Reading a nanobody interface, one substitution at a time

The starting design is a 122-residue nanobody that sits against a largely helical surface of its target, an HTH tetR-type domain-containing protein. It uses all three binding loops (CDR1, CDR2 and CDR3) and part of its framework. Every structure and binding effect here comes from computation rather than measurement.

Target sequence: MSTPPLRKDAARNWRHIVEIARQYVDDGKSLQLNDVARTASIGVATVYRHFPTPEALLETVALPTIEKLLRRAEHALAEDDPWMALREFLAAVIEVLLTDPAVPPVFAAATDTLEHTGDLKRRLATAFAELLARAHAAGVIDSGVTESDMTPLMCGIAYAANIQSALDPTERATLGLRYLDLLLTGLHRP

Starting nanobody: EVQLVESGGGVVQPGGSLRLSCAASGDSLIYIFVYWYRQAAGIERELIASIDPDGDTYYVDSVKGRFTISRDNSENTMYLQMNSLRAEDTGLYYCASYAYNEETGSPLREYWGQGTLVTVSS

Backbone model:
Amino acid sequence: MSTPPLRKDAARNWRHIVEIARQYVDDGKSLQLNDVARTASIGVATVYRHFPTPEALLETVALPTIEKLLRRAEHALAEDDPWMALREFLAAVIEVLLTDPAVPPVFAAATDTLEHTGDLKRRLATAFAELLARAHAAGVIDSGVTESDMTPLMCGIAYAANIQSALDPTERATLGLRYLDLLLTGLHRP
Amino acid sequence: EVQLVESGGGVVQPGGSLRLSCAASGDSLIYIFVYWYRQAAGIERELIASIDPDGDTYYVDSVKGRFTISRDNSENTMYLQMNSLRAEDTGLYYCASYAYNEETGSPLREYWGQGTLVTVSS
């Protein structure tokens, strides 16, 4: 019986560290590398070799969700109806903000550990700007609303849904989508 | 120092195919995320394809159905198969990876290639 290669051991440790970090984040626990190491039964030095900071680990946990959000943004860009396209994008954003607690801190961060994360964020911002511009050109959205307005409004909707402490994440996402539709009723110019 | 090295670029006619390869120089990397980017002249580079740690793939609409990202763990090599090439696919193609160097034990970090040129012209 042979010992697993070192490469396999490192990959197993990496995956386990990320899985434990995902649990911490989903449970609303503070993400600290020492705590992750303890829970994973992995030496602290080994965890730091993979992830030098909690921010790097959090970014790694969030990346798959951010990449999936970009796919949803590309789907929205392919929608011919400019209002439905914009709503599809904003709904996807609200759902992610309310269902994956790893994502909001990564978007709030002043800097990214990975250039890839920055590229994804930029791609999402470009998609939003294009969808909003299409809605304006078609005359289907209030002429005074800007990208600068919408970002804090999305954050406000997510906050409002999150203070409903009796709801689970799926129920909060449903509530957030209802709040989004109330907002969009005010902005829509059919 | 470890770098990703792309190969397989070149000149091809519209409708043709190319296969780009990417591997680390000299050292062992464990690739966690794998990306391919494209940069046309005068334009900011854009992500065109990726594989995440679960094996899920992403493609931008302009290449979807024509390009395939993959990796071969036995050769520790990343690939981009490009079919049905068009003039607008012309550009410099970069591979990138969020990876761990198991030989040195370095922390996870982002590795980039230098790029390989693809020219689609008749």

Residues are numbered sequentially along each chain, without an antibody numbering scheme. CDR1 reaches from the target's Arg7 and Trp14 to its His116, while CDR2 lies against target Trp14, Leu70 and Arg71. CDR3 covers the target around His50, Thr60 and Leu114, and the framework meets target Glu115, His116 and Asp119. Each step makes a substitution in the current lead, the best design so far.

Binding with Tyr98→Lys, in CDR3, is predicted to worsen sharply. The tyrosine rests against target Thr60 and Leu114 and hydrogen-bonds to the threonine, whereas the lysine variant has no reliable bound structure. A flexible, charged chain is probably a poor replacement for a broad ring here.

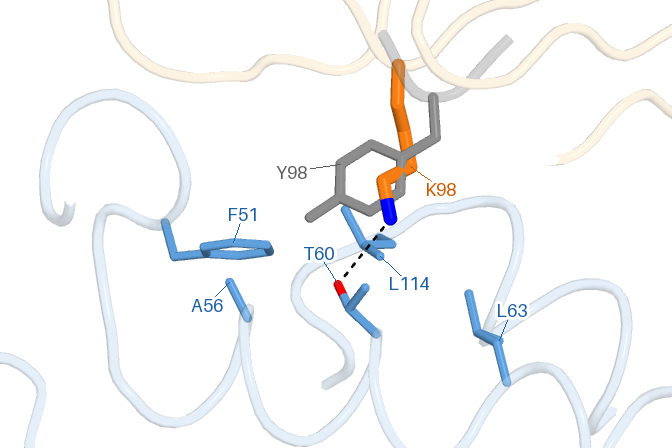
Tyr98→Lys near target Thr60 and Leu114, with the old side chain in gray, the new one in orange and target residues in blue. Here and below, any dashes link polar atoms that lie close in one sampled model; the text follows the consensus of the predictions, so the two can differ.

Following Glu110→Tyr, also in CDR3, the nanobody is expected to bind more weakly. The glutamate hydrogen-bonds to the backbone of target Glu115 and His116, despite the nearby negative charge of Glu115. The variant's placement is uncertain, but losing those bonds plausibly costs more than removing the repulsion saves.

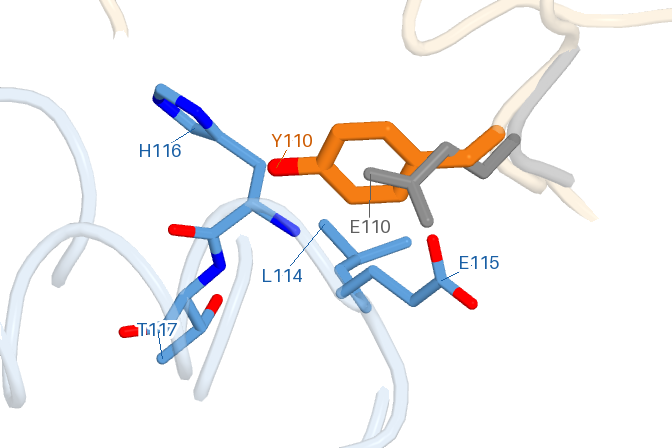
Glu110→Tyr laid onto the earlier design's pose, beside target Leu114, Glu115 and His116.

The Tyr35→Ser change, in CDR1, badly hurts predicted binding. Tyrosine leans on target His116 and hydrogen-bonds to it; with serine, no convincing complex emerges. Serine keeps a hydroxyl but probably cannot span the gap.

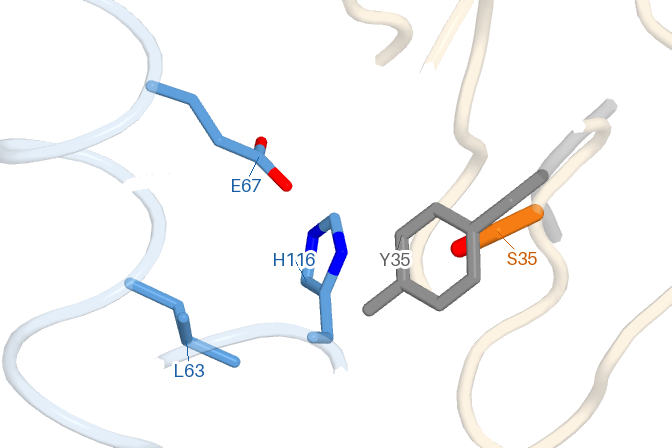
Tyr35→Ser with target Leu63, Glu67 and His116.

The Ile32→Asp variant is predicted to associate far less readily than the current lead. This CDR1 isoleucine lies against target Trp14, a natural pairing of nonpolar surfaces. The variant cannot be placed with confidence, perhaps because burying a charge against that ring is costly.

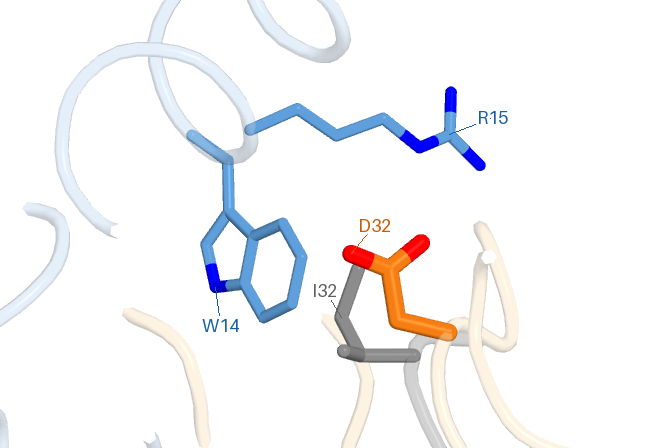
Ile32→Asp beside target Trp14 and Arg15.

All told, the Ile30→Glu variant is computed to bind more weakly. In CDR1, Ile30 touches target Arg7. Glutamate might seem a good partner for arginine, but there is no dependable pose to support a salt bridge, and the nonpolar contact may be the more useful one.

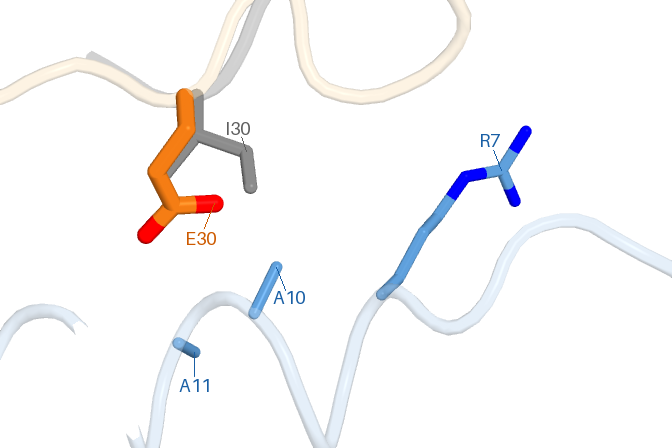
Ile30→Glu with target Arg7, Ala10 and Ala11.

Next to the current lead, the Ile32→Pro variant is predicted to bind far worse. Where isoleucine meets target Trp14, proline leaves the binding arrangement unresolved. Being nonpolar is apparently not enough, since proline has less reach and also constrains the loop's backbone.

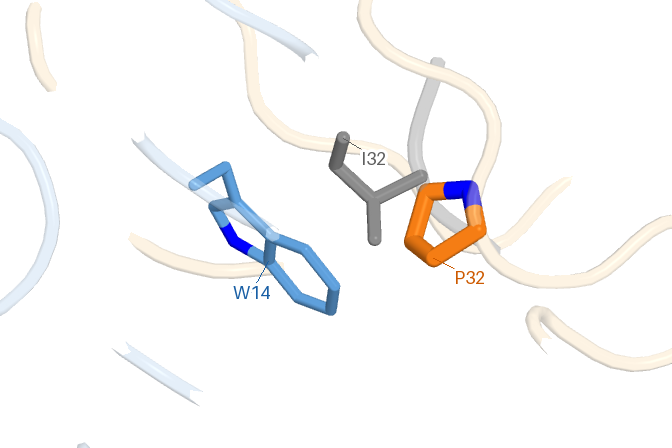
Ile32→Pro beside target Trp14.

Modelled binding with Tyr35→Val worsens greatly. The ring and hydroxyl that engage target His116 are both gone, and no trustworthy pose remains. Like serine, valine is probably too short.

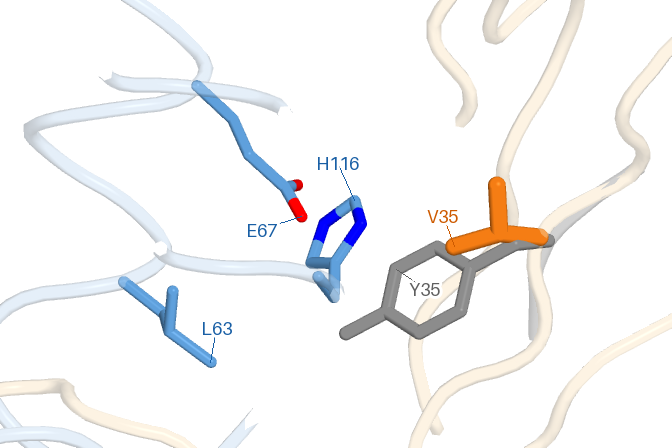
Tyr35→Val overlaid on the earlier design's pose, with target Leu63, Glu67 and His116.

Following Asp54→Asn, in CDR2, the nanobody is predicted to bind more strongly. Aspartate only grazes target Arg15, and asparagine has no consistent partner, so local contacts do not explain the gain. Elsewhere, binder Ser50 gains a hydrogen bond to target Glu67 and binder Asp61 no longer crowds the like-charged target Glu74, though binder Glu44 loses its salt bridge to target Arg122. This variant becomes the current lead.

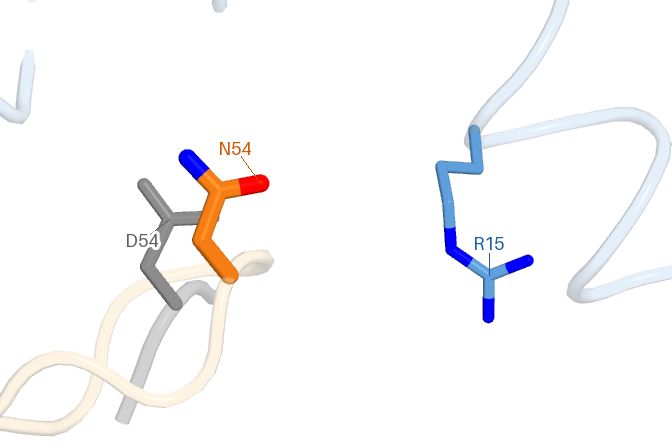
Asp54→Asn near target Arg15.

The Tyr35→Phe change is expected to hurt binding severely. In the current lead, Tyr35 still rests on target His116, although its hydrogen bond no longer appears. Yet removing just the hydroxyl leaves no credible pose, which suggests that a polar group matters here in a way the contacts do not fully capture.

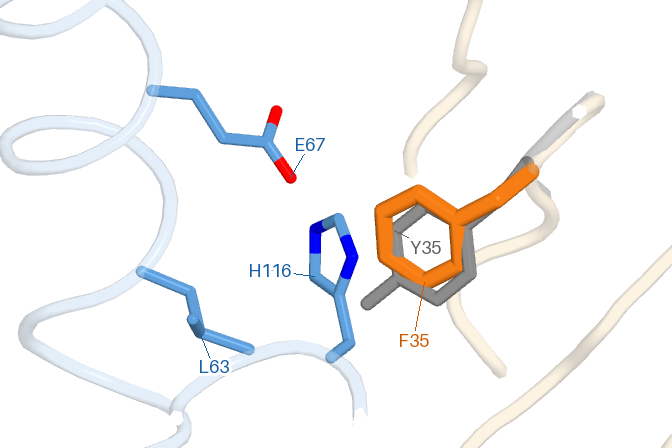
Tyr35→Phe laid onto the earlier design's pose, with target Leu63, Glu67 and His116.

The Tyr98→Ser variant is computed to associate much less readily than the current lead. Tyrosine covers target Thr60 and Leu114, and the serine variant has no well-defined placement. A hydroxyl without the ring seems insufficient.

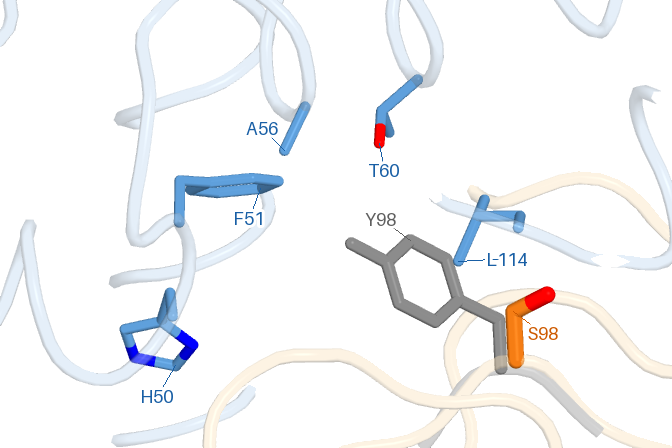
Tyr98→Ser among target Phe51, Thr60 and Leu114.

Overall, the Asp52→Ser variant is predicted to bind far more weakly. This CDR2 aspartate sits against target Pro64, and with serine the complex becomes uncertain. That modest contact does not explain so large a loss; the aspartate may also help shape its loop.

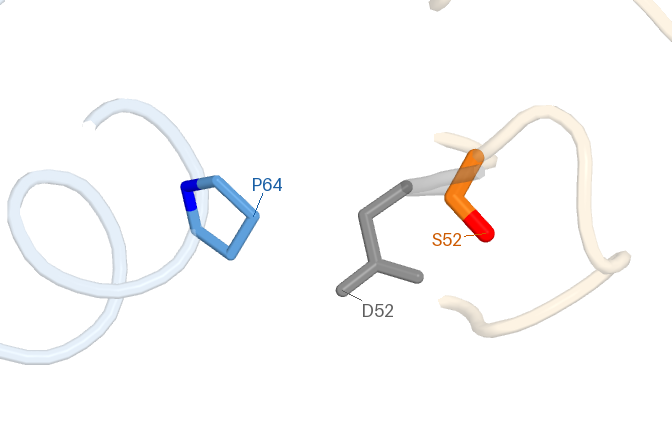
Asp52→Ser overlaid on the earlier design's pose, beside target Pro64.

Compared with the current lead, the Tyr35→Arg variant is expected to bind much worse. The tyrosine's contact with target His116 gives way to an unreliable pose. Arginine is long and can donate hydrogen bonds, but its charge and flexibility may be a poor substitute for an aromatic face.

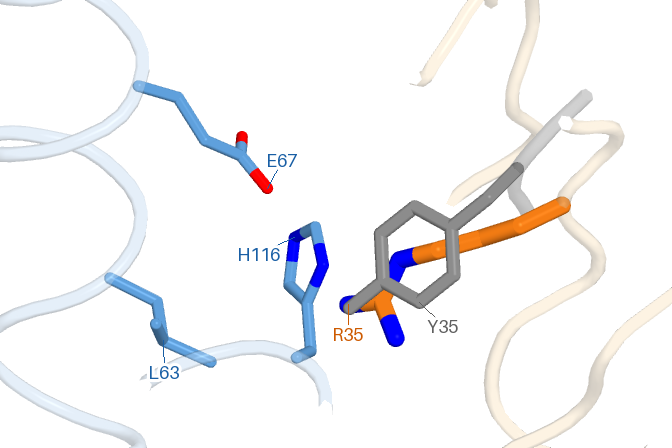
Tyr35→Arg with target Leu63, Glu67 and His116.

Binding with Glu110→Val is predicted to fall steeply. Glutamate lies along target Leu114 and Glu115 while bonding to the backbone of Glu115 and His116. Valine's side chain cannot form such bonds, a likely reason the variant finds no clear way to sit.

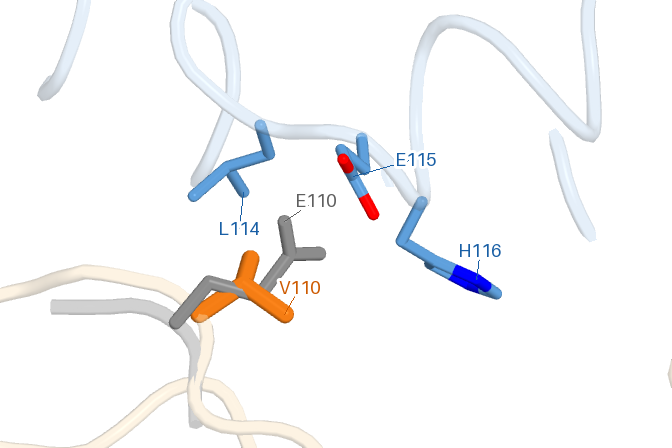
Glu110→Val laid onto the earlier design's pose, with target Leu114, Glu115 and His116.

Following Tyr35→Trp, the nanobody is predicted to bind far more strongly. Tryptophan keeps the contact with target His116 and adds hydrogen bonding to both His116 and Glu67, while the binder's framework Tyr37 now also presses against His116. The indole combines a large aromatic surface with a hydrogen-bond donor, a pairing that tyrosine shares and the other replacements lack, which may explain the pattern. Trp35 joins Asn54 in the current lead.

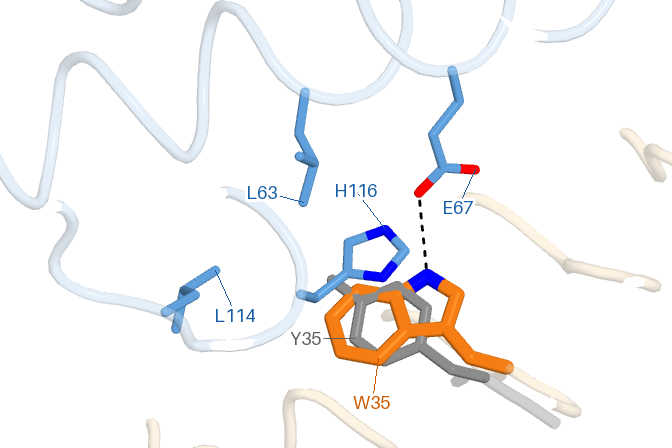
Tyr35→Trp among target Leu63, Glu67, Leu114 and His116.

The Tyr98→Phe change hurts computed binding. Phenylalanine holds on to target Leu114 but loses Thr60. Binder Glu102 gains contact with target Arg7, and binder Leu108 a backbone hydrogen bond with target His50, without making up the difference. The loss is milder than with lysine or serine, suggesting that the ring does much of the work and the hydroxyl completes the fit.

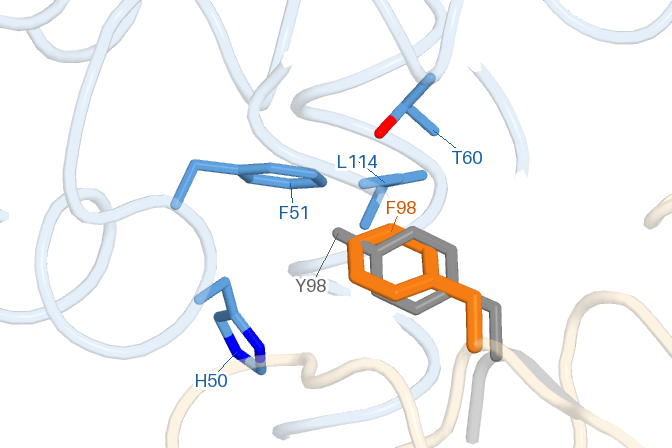
Tyr98→Phe with target His50, Phe51, Thr60 and Leu114.

The Pro53→Tyr variant is predicted to associate more readily than the current lead. Proline at this CDR2 position touches only target Trp14. Tyrosine keeps that contact, extends to target Val18, Thr60 and Pro64, and adds a backbone-mediated hydrogen bond with target Arg15. The larger ring probably fills space between these helical stretches. Tyr53 is carried forward with Trp35 and Asn54.

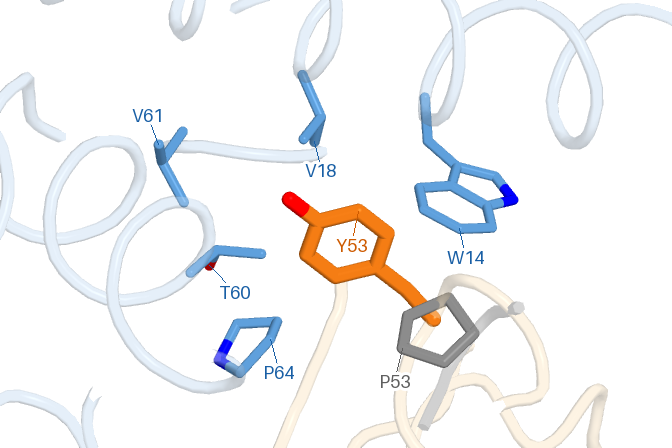
Pro53→Tyr among target Trp14, Val18, Thr60 and Pro64.

All told, the Glu110→Lys variant is expected to bind far more weakly. A positive charge might look attractive near target Glu115, but lysine finds no lasting contact and the backbone hydrogen bonds disappear. The nanobody shifts: its Trp35 and Tyr37 lose their hydrogen bonds to target His116, and Tyr37 also loses its bond to target Asp119. New contacts from binder Ser28 to target Arg7 and from binder Ile30 to target Ala11 do not compensate. Glu110 appears to anchor this side of the interface.

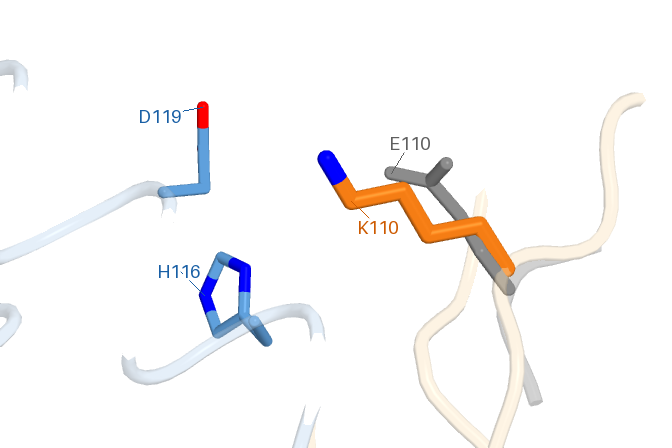
Glu110→Lys with the old binder laid onto the new pose, near target His116 and Asp119.

Next to the current lead, the Ile32→Gly variant is predicted to bind far worse. Without a side chain, the position only brushes target Trp14. Binder Asp27 and Leu29 pick up target Arg7, and binder Tyr31 meets target Ala10, but in CDR3, Tyr100 and Leu108 lose their contacts with target Ala11 and Phe51, respectively. As with aspartate and proline, the likely problem is losing a well-fitted nonpolar partner for Trp14.

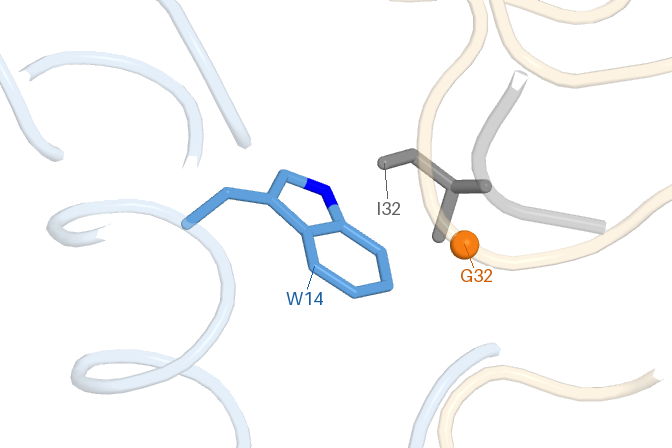
Ile32→Gly beside target Trp14.

The best design overall carries Tyr35→Trp, Pro53→Tyr and Asp54→Asn. It is predicted to bind far better than the starting design, and its interface is modelled with confidence.

Final nanobody: EVQLVESGGGVVQPGGSLRLSCAASGDSLIYIFVWWYRQAAGIERELIASIDYNGDTYYVDSVKGRFTISRDNSENTMYLQMNSLRAEDTGLYYCASYAYNEETGSPLREYWGQGTLVTVSS

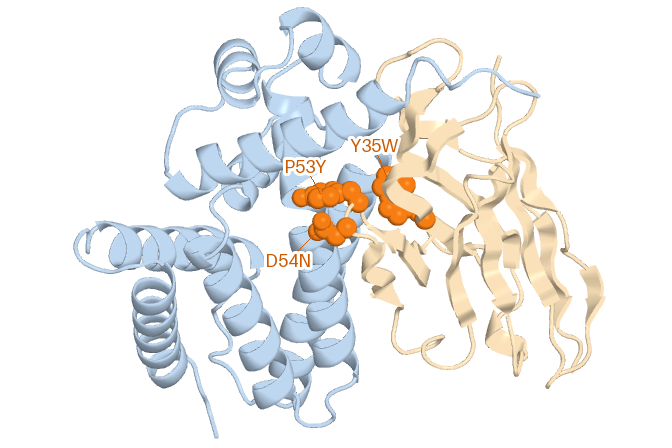
The whole final complex, with the target in pale blue, the binder in pale orange and the substituted side chains Trp35, Tyr53 and Asn54 as orange spheres.

For this target, the predictions favor a binder with large aromatic side chains that also carry a polar group. Tryptophan suits position 35, facing target Glu67 and His116. Tyrosine suits position 98, against target Thr60 and Leu114, and position 53, where it reaches from target Trp14 to Pro64. Around these, the predictions favor isoleucine at 32 against target Trp14 and glutamate at 110 for the backbone of target Glu115 and His116. Aspartate at 52 and neutral asparagine at 54 are also preferred, for less clear reasons. The binder's framework Tyr37 and Arg45 keep polar contacts with target Asp119 in the final model, though no step tests them.

The predictions disfavor shrinking the side chain at binder position 32, 35 or 98, putting a charge at any of those or at 30, and stripping the polar group from the ring at 35 or 98. They also argue against choosing a residue by nearby charge alone: at 110, an acid that bonds to the target's backbone fares better than every alternative tried, even with another acid next door.